Scientist: The target is an iron-dependent repressor from Halobacteria, possibly just one domain of it.

Target sequence: MTGASHYLLVLYLAEQRGSPPISPGHVADAVDRSPAATTEMLQRLEADGYLTYEPYDGATLTAEGRATAEELSETYDTLSRFFQDVFGLEEYESEAMELAGTVSPTVVDRLASTLLADTDDPSEDTEQSLSSAQSDSR

Starting minibinder: SPARRKTRRERLVERFDRLIMEKQREIRRNGEPPRKLEIPASLRAKLLDPNADKAALVADFRRFLFEVLQ

Computed backbone of the complex, before any changes:
């Protein structure tokens, strides 16, 4: 949902495409929240040491905030690939985003090493995805 | 061949079983109280069912991550 992790991911992605500070209007639009709610969360994240917030210019991730956001981005990517490649699902990005903020890095590492390794085995990947009904019975 | 080749879905269930075994090893290694861990029956059924409702599958998977692996 719209928690601290979502804000950090939005800021991380915005910094990759442009220069910080990232305007609070941009953040509010990206997380789909009111300006007041956005400002409150940015101030909390600043108090926790994840960003600096300047009212007229916006937010800039600290080194700690950027490192945290990078880890969340990797978690998000792992979960997105899992939904797409293993379950054969599309448009579950919002679920991957929500899970990235709540699932521990240890669990995600375990998912990556155990579940995604089989998707890299070409001899086994010729069967249809779970979203397909067919390959399953012959 | 004397054994059937496993389907992709059956191999996926085996990978979920491996996740549980790894968590059980972690619990023992850390000296934590024993926990009874298994793939929930609803999730196992959906993993094997090519016609499973996808939203329900994702909800069961989310619950599995939170309640079993974490």
């Amino acid at each position: 949902m719209t928690g601290a992790s979502h804000y950090l991911l939005v800021l991380y992605l915005a910094e990759q495409r442009g220069s910080p500070p990232i305007s609070p209007g941009h953040v509010a639009d990206a997380v789909d929240r009111s300006p007041a709610a956005t400002t409150e969360m940015l101030q909390r994240l600043e108090a926790d040491g994840y960003l600096t917030y300047e009212p007229y210019d916006g937010a800039t991730l600290t080194a700690e905030g950027r490192a945290t956001a990078e880890e969340l981005s990797e978690t998000y990517d792992t979960l997105s690939r899992f939904f797409q490649d293993v379950f054969g699902l599309e448009e579950y990005e919002s679920e991957a985003m929500e899970l990235a903020g709540t699932v521990s890095p240890t669990v995600v590492d375990r998912l990556a090493s155990t579940l995604l390794a089989d998707t890299d085995d070409p001899s086994e990947d010729t069967e249809q995805s779970l979203s397909s009904a067919q390959s399953d019975s012959r | 061949s004397p054994a059937r080749r496993k389907t992709r879905r059956e191999r996926l269930v085996e990978r979920f079983d491996r996740l549980i075994m790894e968590k059980q090893r972690e619990i023992r290694r850390n000296g934590e109280p024993p926990r009874k861990l298994e793939i929930p029956a609803s999730l196992r059924a959906k993993l094997l069912d090519p016609n499973a409702d996808k939203a329900a599958l994702v909800a069961d998977f989310r619950r599995f991550l939170f309640e079993v692996l974490q």

All structures and binding effects discussed here are computed predictions, not measurements.

What happens with V58D/F66E in the first round?

Colleague: It ranks far worse. In the binder's third helix, V58 rests against the target's F83, and F66 against the target's T102. With both replaced by carboxylates, no reliable binding mode emerges. Burying charge on a largely nonpolar surface is probably costly, though either substitution could be responsible. The starting design remains the parent sequence.

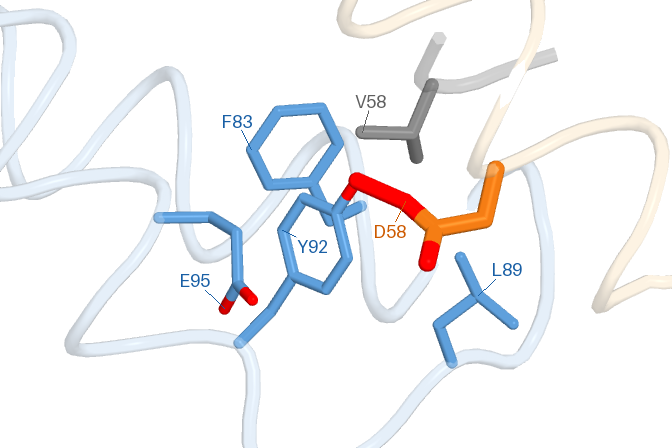
V58D near target F83, L89, Y92 and E95, with the old side chain gray, the new one orange and target residues blue. These views use one predicted model apiece and draw its polar contacts as dashes; the discussion ignores those that don't recur across predictions.

Scientist: And A55D/F66L, in the same helix?

Colleague: The predicted effect is positive, and this becomes the parent sequence. Binder A55 had no stable contact, whereas D55 hydrogen-bonds to target Y92. L66 keeps target T102 and also reaches V103. The binder shifts, and its R8 loses a hydrogen bond to the backbone of target D85. Both the polar anchor and the leucine's fit could contribute.

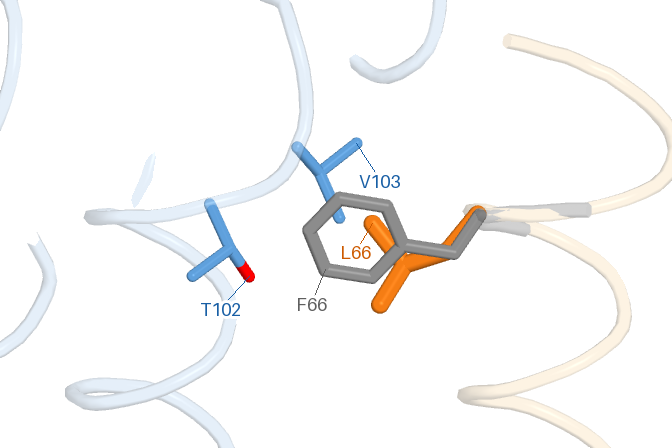
F66L beside target T102 and V103.

Scientist: What about R11Y/F16D, in the first helix?

Colleague: That pair is predicted to be very harmful, and the complex can no longer be placed with confidence. Binder R11 only grazed target D125, but F16 sat against target F82, F87 and L115. Putting a charge in that hydrophobic cluster is the likelier cause.

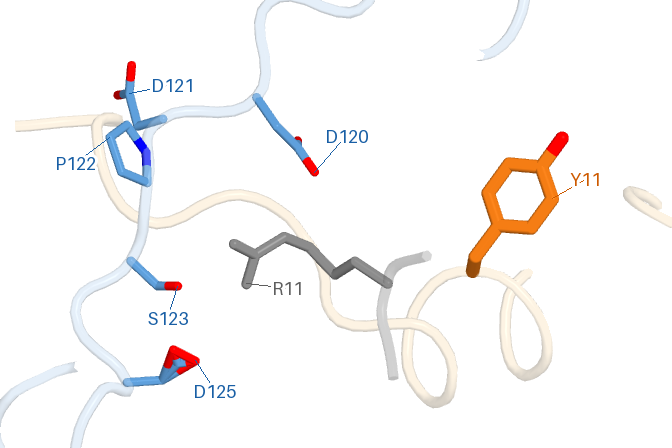
R11Y, laid onto the earlier design's pose, near target D120, D121, P122, S123 and D125.

Scientist: How does D55E/L65Q fare?

Colleague: It is far inferior by the score. The longer E55 loses the hydrogen bonding to target Y92. Q65, also in the third helix, keeps target L99 and V103 but loses L111, and binder L66 comes away from T102 and V103. Aspartate's shorter reach and leucine's nonpolar character may both matter.

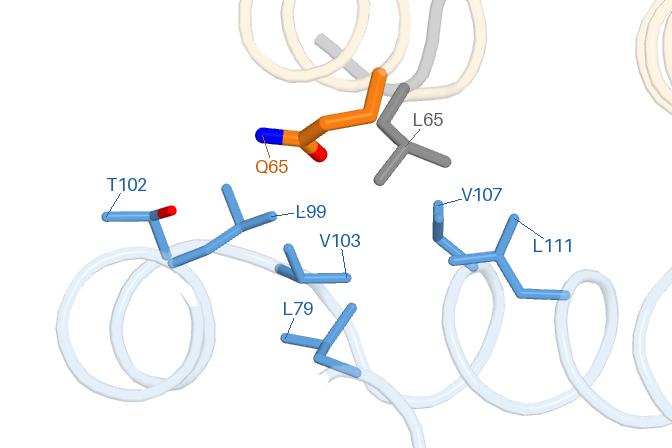
L65Q among target L79, L99, T102, V103, V107 and L111.

Scientist: What does Q24E/P33S do?

Colleague: It is predicted to be harmless, with no gain, so the parent sequence stays. Binder position 24, in the first helix, and 33, in a loop, make no lasting target contact before or after.

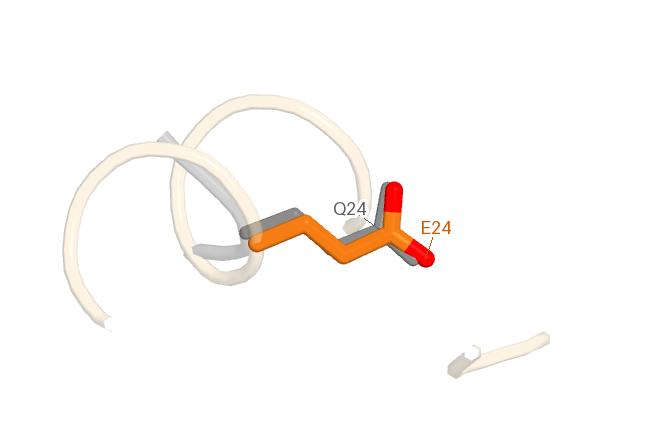
Q24E, with no target residue close enough to draw.

Scientist: And R11Y/E26I?

Colleague: It ranks about the same and is not kept. Y11 has no stable partner. I26, further along the first helix, replaces a salt bridge to target R110 with packing against that residue, so the bridge seems dispensable. Tyrosine being tolerated here also points to F16D as the problem in the earlier pair.

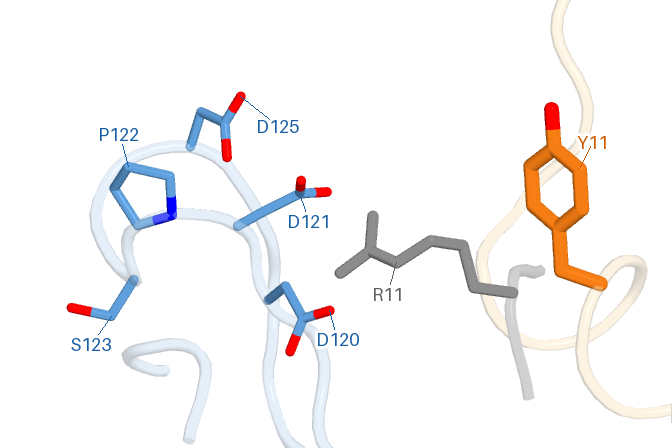
R11Y near target D120, D121, P122, S123 and D125.

Scientist: What is the outcome for R11T/L57W?

Colleague: The predicted effect is negative. T11 makes no lasting contact, and W57, in the third helix, lies against target F87 just as leucine did. The binder shifts, and its terminal Q70 stops packing against target S104. Since position 11 has tolerated change, I suspect the bulky indole, which finds no additional partner.

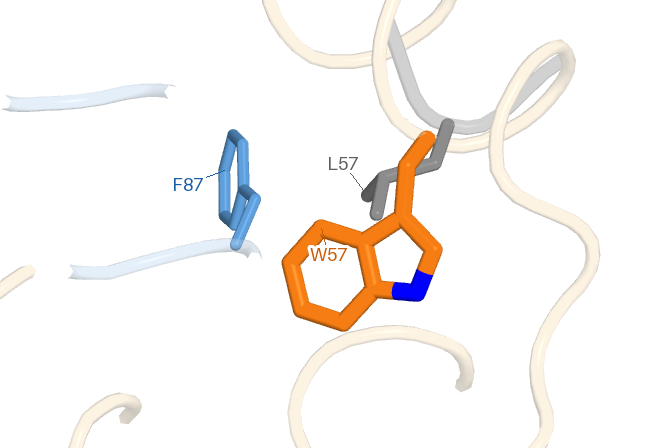
L57W beside target F87.

Scientist: How about V58K/L66Y?

Colleague: It ranks worse. Binder V58 was nestled among target F83, Y92 and E95. K58 forms a salt bridge with E95 and a hydrogen bond to the backbone of target E91, while Y66 hydrogen-bonds to T102 and reaches L99. But the binder moves, losing both the packing at 58 and the D55 hydrogen bond with target Y92. New polar contacts may not repay the disturbance of an existing fit.

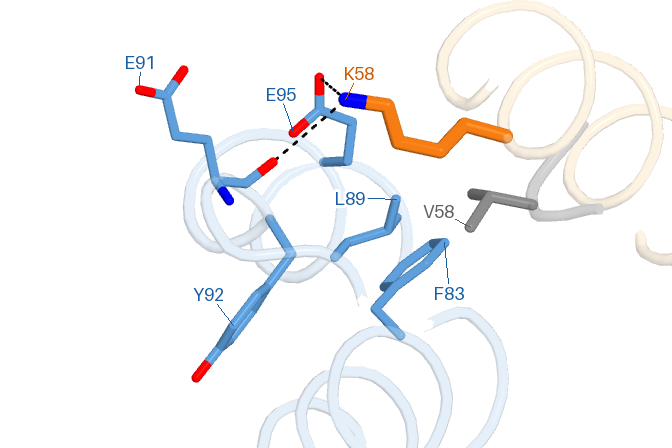
V58K among target F83, L89, E91, Y92 and E95.

Scientist: What comes of T7N/L65F?

Colleague: This variant is inferior by the score. Binder position 7, in a loop, has no stable contact either way. F65 keeps target V103 and L111 and gains V107 and V108, but gives up L99, while binder L66 loses V103. Together with the glutamine result, this suggests that 65 needs leucine's shape as well as its hydrophobicity.

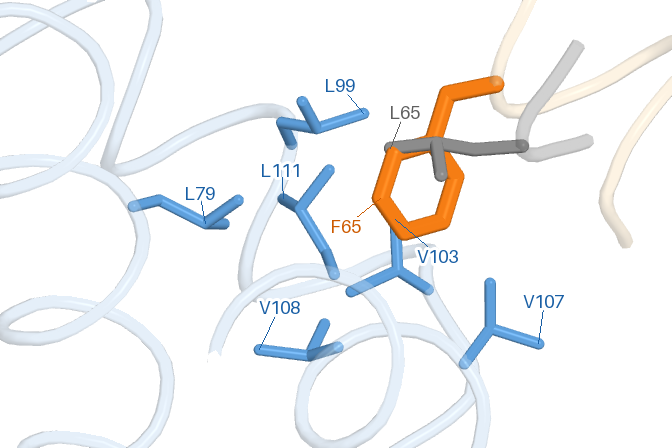
L65F among target L79, L99, V103, V107, V108 and L111.

Scientist: And R9A/F61M?

Colleague: It is predicted to be harmful. Position 9, in the binder's first helix, has no steady partner here. F61, in the third, spans target F82, F83, F87 and L111, whereas methionine holds only F82 and F87. Binder L65 also loses target L99. A flexible chain probably fills this aromatic pocket less well than a ring.

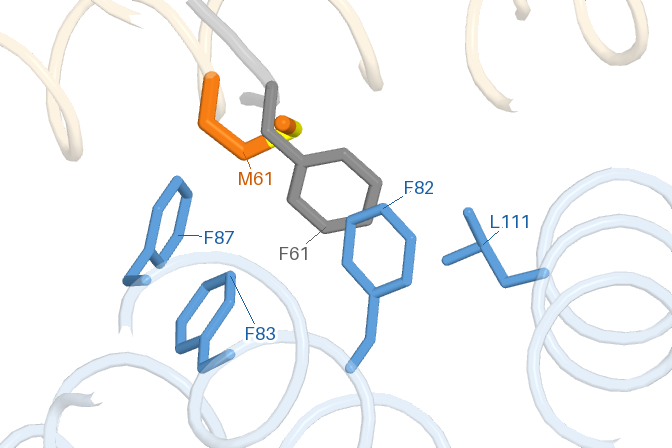
F61M among target F82, F83, F87 and L111.

Scientist: What does the round with F16L/F61L show?

Colleague: It ranks far worse. L16 retains only target F82, and L61 only F82 and F83, so neither reaches F87. The binder shifts and its L65 loses target L99 and V103. Leucine is hydrophobic, but seems too small to replace these rings.

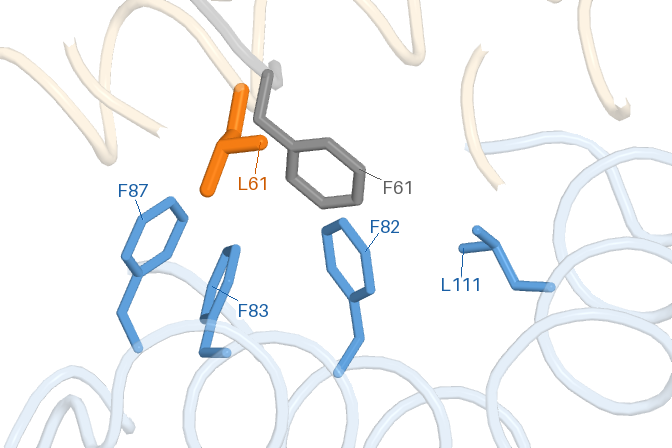
F61L among target F82, F83, F87 and L111.

Scientist: How does P40M/D49N do?

Colleague: It is superior by the score and becomes the parent sequence. Neither binder position, 40 in the second helix or 49 in a loop, has a stable target contact before or after, so direct contacts don't explain the gain. The pose does change: binder R8 forms a salt bridge with target D85, and R9 settles against target V86 and G88, while the bridge from E26 to target R110 disappears. The substitutions may act through the binder's own shape.

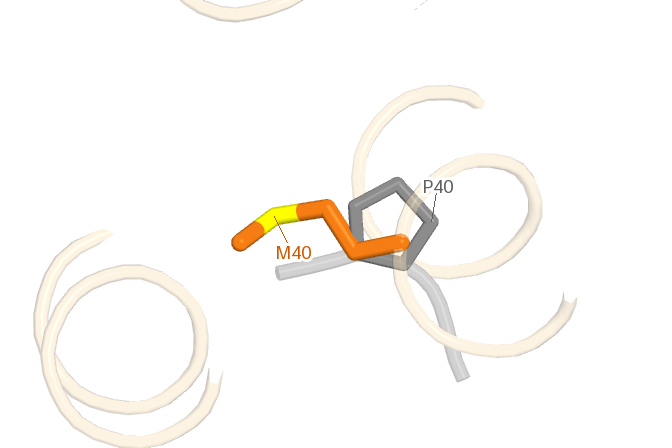
P40M, with no target residue close enough to draw.

Scientist: What about K54L/A59R, in the third helix?

Colleague: The predicted effect is strongly negative. L54 lies against target L89 as lysine did, and position 59 still has no steady partner. The binder shifts, pulling its R9 from target V86 and G88 and its L12 from D85. The contacts at the substituted sites don't account for so large a drop.

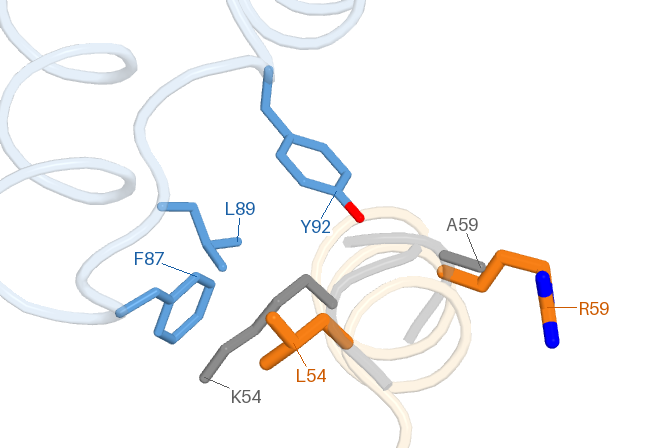
K54L and A59R near target F87, L89 and Y92.

Scientist: And R11A/L66I?

Colleague: The predicted effect is neutral, and the parent sequence stands. Binder position 11 is free of stable contacts either way. I66 keeps target T102 but loses V103, which suggests that touching V103 from here is not essential.

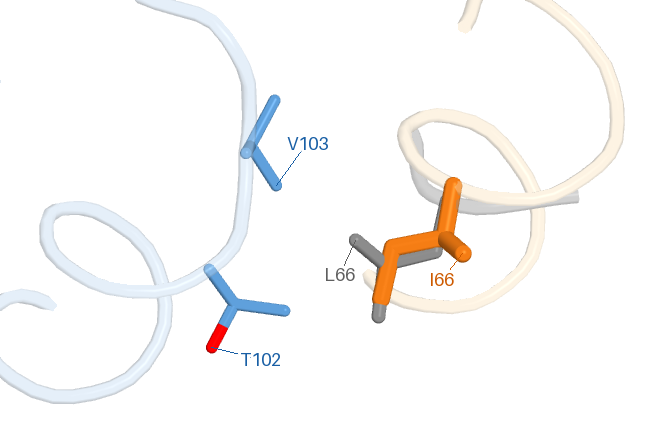
L66I beside target T102 and V103.

Scientist: What happens with R9D/V13F, in the first helix?

Colleague: It ranks worse. D9 gives up arginine's packing on target V86 and G88 and sits near target D85, where like charges should repel. F13 loses valine's contact with V86, and so does binder L12 as the pose moves. Charge, bulk or both could be unseating this helix.

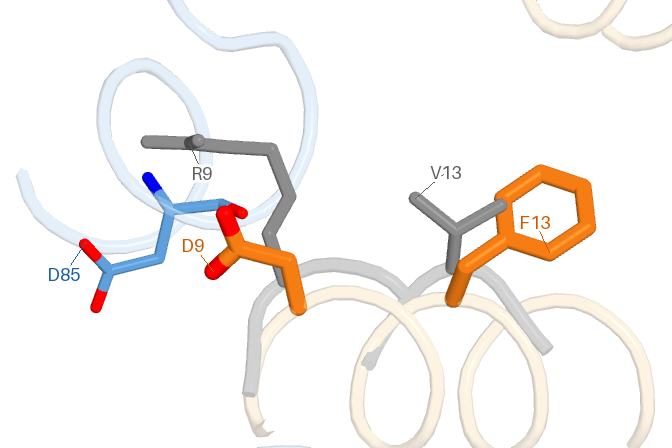
R9D and V13F near target D85, with the old binder laid onto the new pose.

Scientist: How does L47Y/K54R compare?

Colleague: It is predicted to be harmless but no better, so it is not carried forward. Y47, in the second helix, meets target F87 as leucine did. R54 keeps target L89 and adds Y92. Both preserve their old roles, and 54 remains long and positively charged, which may explain the tolerance.

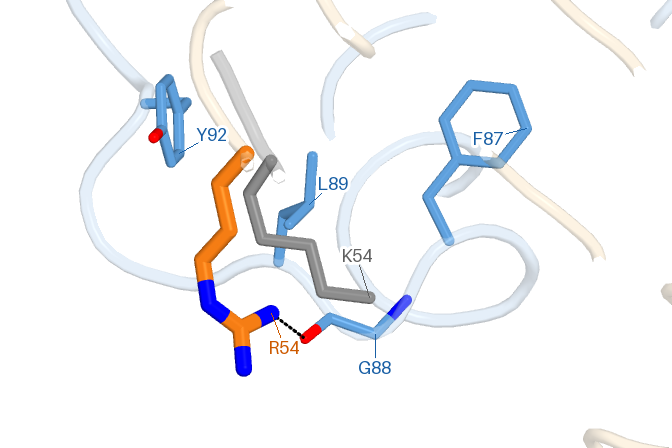
K54R near target F87, G88, L89 and Y92.

Scientist: And L12V/R18P?

Colleague: That pair is far inferior by the score. V12 keeps target V86 and gains L115, but loses D85 and L116. Binder position 18 has no stable contact, yet proline lacks the backbone NH a helix needs and may distort the first helix. Binder F16 losing target F82 and F87 fits that idea, although the shorter valine could contribute.

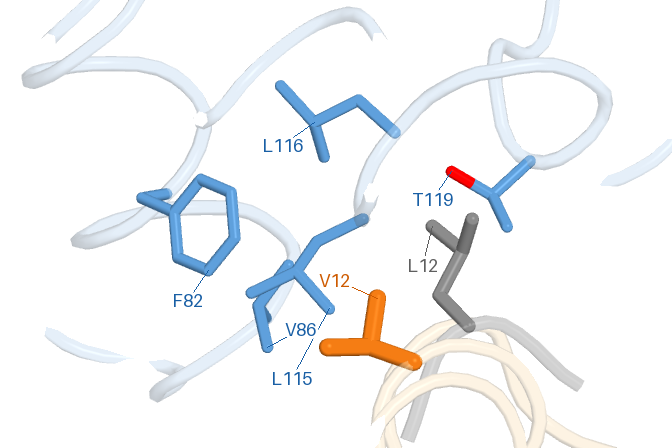
L12V near target F82, V86, L115, L116 and T119, with the old binder laid onto the new pose.

Scientist: What about A3R/F16L?

Colleague: It is predicted to be harmful. Binder position 3, in a loop, engages nothing before or after. L16 holds none of phenylalanine's contacts with target F82, F87 and L115, and the shifted binder loses R9's packing on V86 and G88. As before, leucine appears too small here.

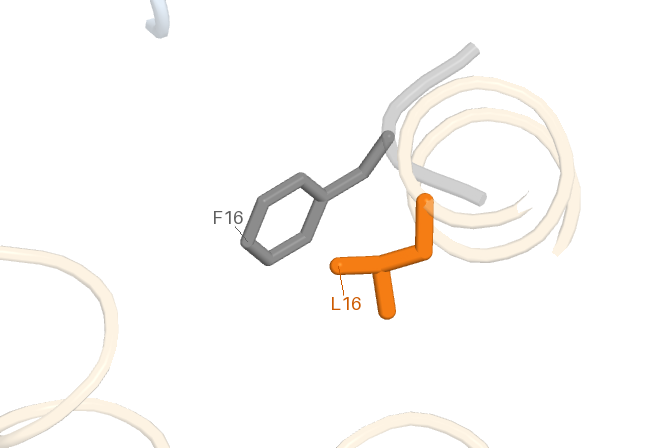
F16L, with the old binder laid onto the new pose and no target residue close enough to draw.

Scientist: Which design comes out best overall?

Colleague: The one carrying P40M/D49N/A55D/F66L. It ranks far better than the starting design, and its interface is predicted with confidence.

Final sequence: SPARRKTRRERLVERFDRLIMEKQREIRRNGEPPRKLEIMASLRAKLLNPNADKDALVADFRRFLLEVLQ

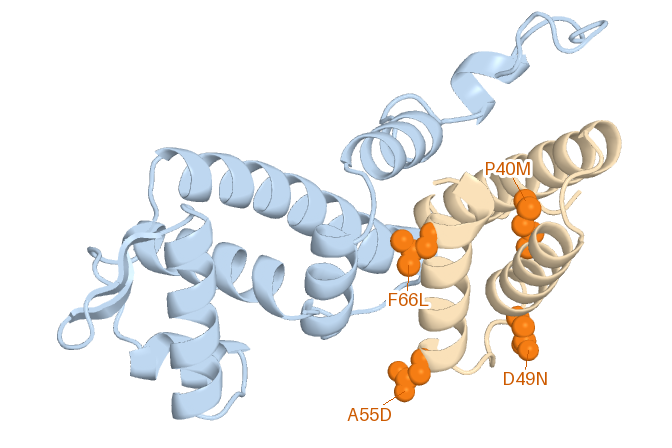
The whole final complex, with the target pale blue, the binder pale orange and side chains that differ from the start as orange spheres.

Scientist: So what does this target want from a binder?

Colleague: The predictions favor a well-fitted hydrophobic core with polar anchors at its edges, though the paired substitutions leave individual roles inferred. Phenylalanines at binder 16 and 61 cover the target's patch of F82, F83, F87, L111 and L115. Around them, the binder does best with valine at 58, leucine at 12, 57 and 65, and leucine or isoleucine at 66, against target T102.

At the edges, the predictions favor aspartate at binder 55 for target Y92, arginines at 8 and 9 near target D85 and V86, and lysine or arginine at 54 beside target L89. Binder positions 11, 24, 26 and 33 appear tolerant. The things to avoid are charged or polar side chains in the core, smaller replacements for the two phenylalanines, bulky rings at 13, 57 or 65, an acid next to target D85, and proline within the first helix.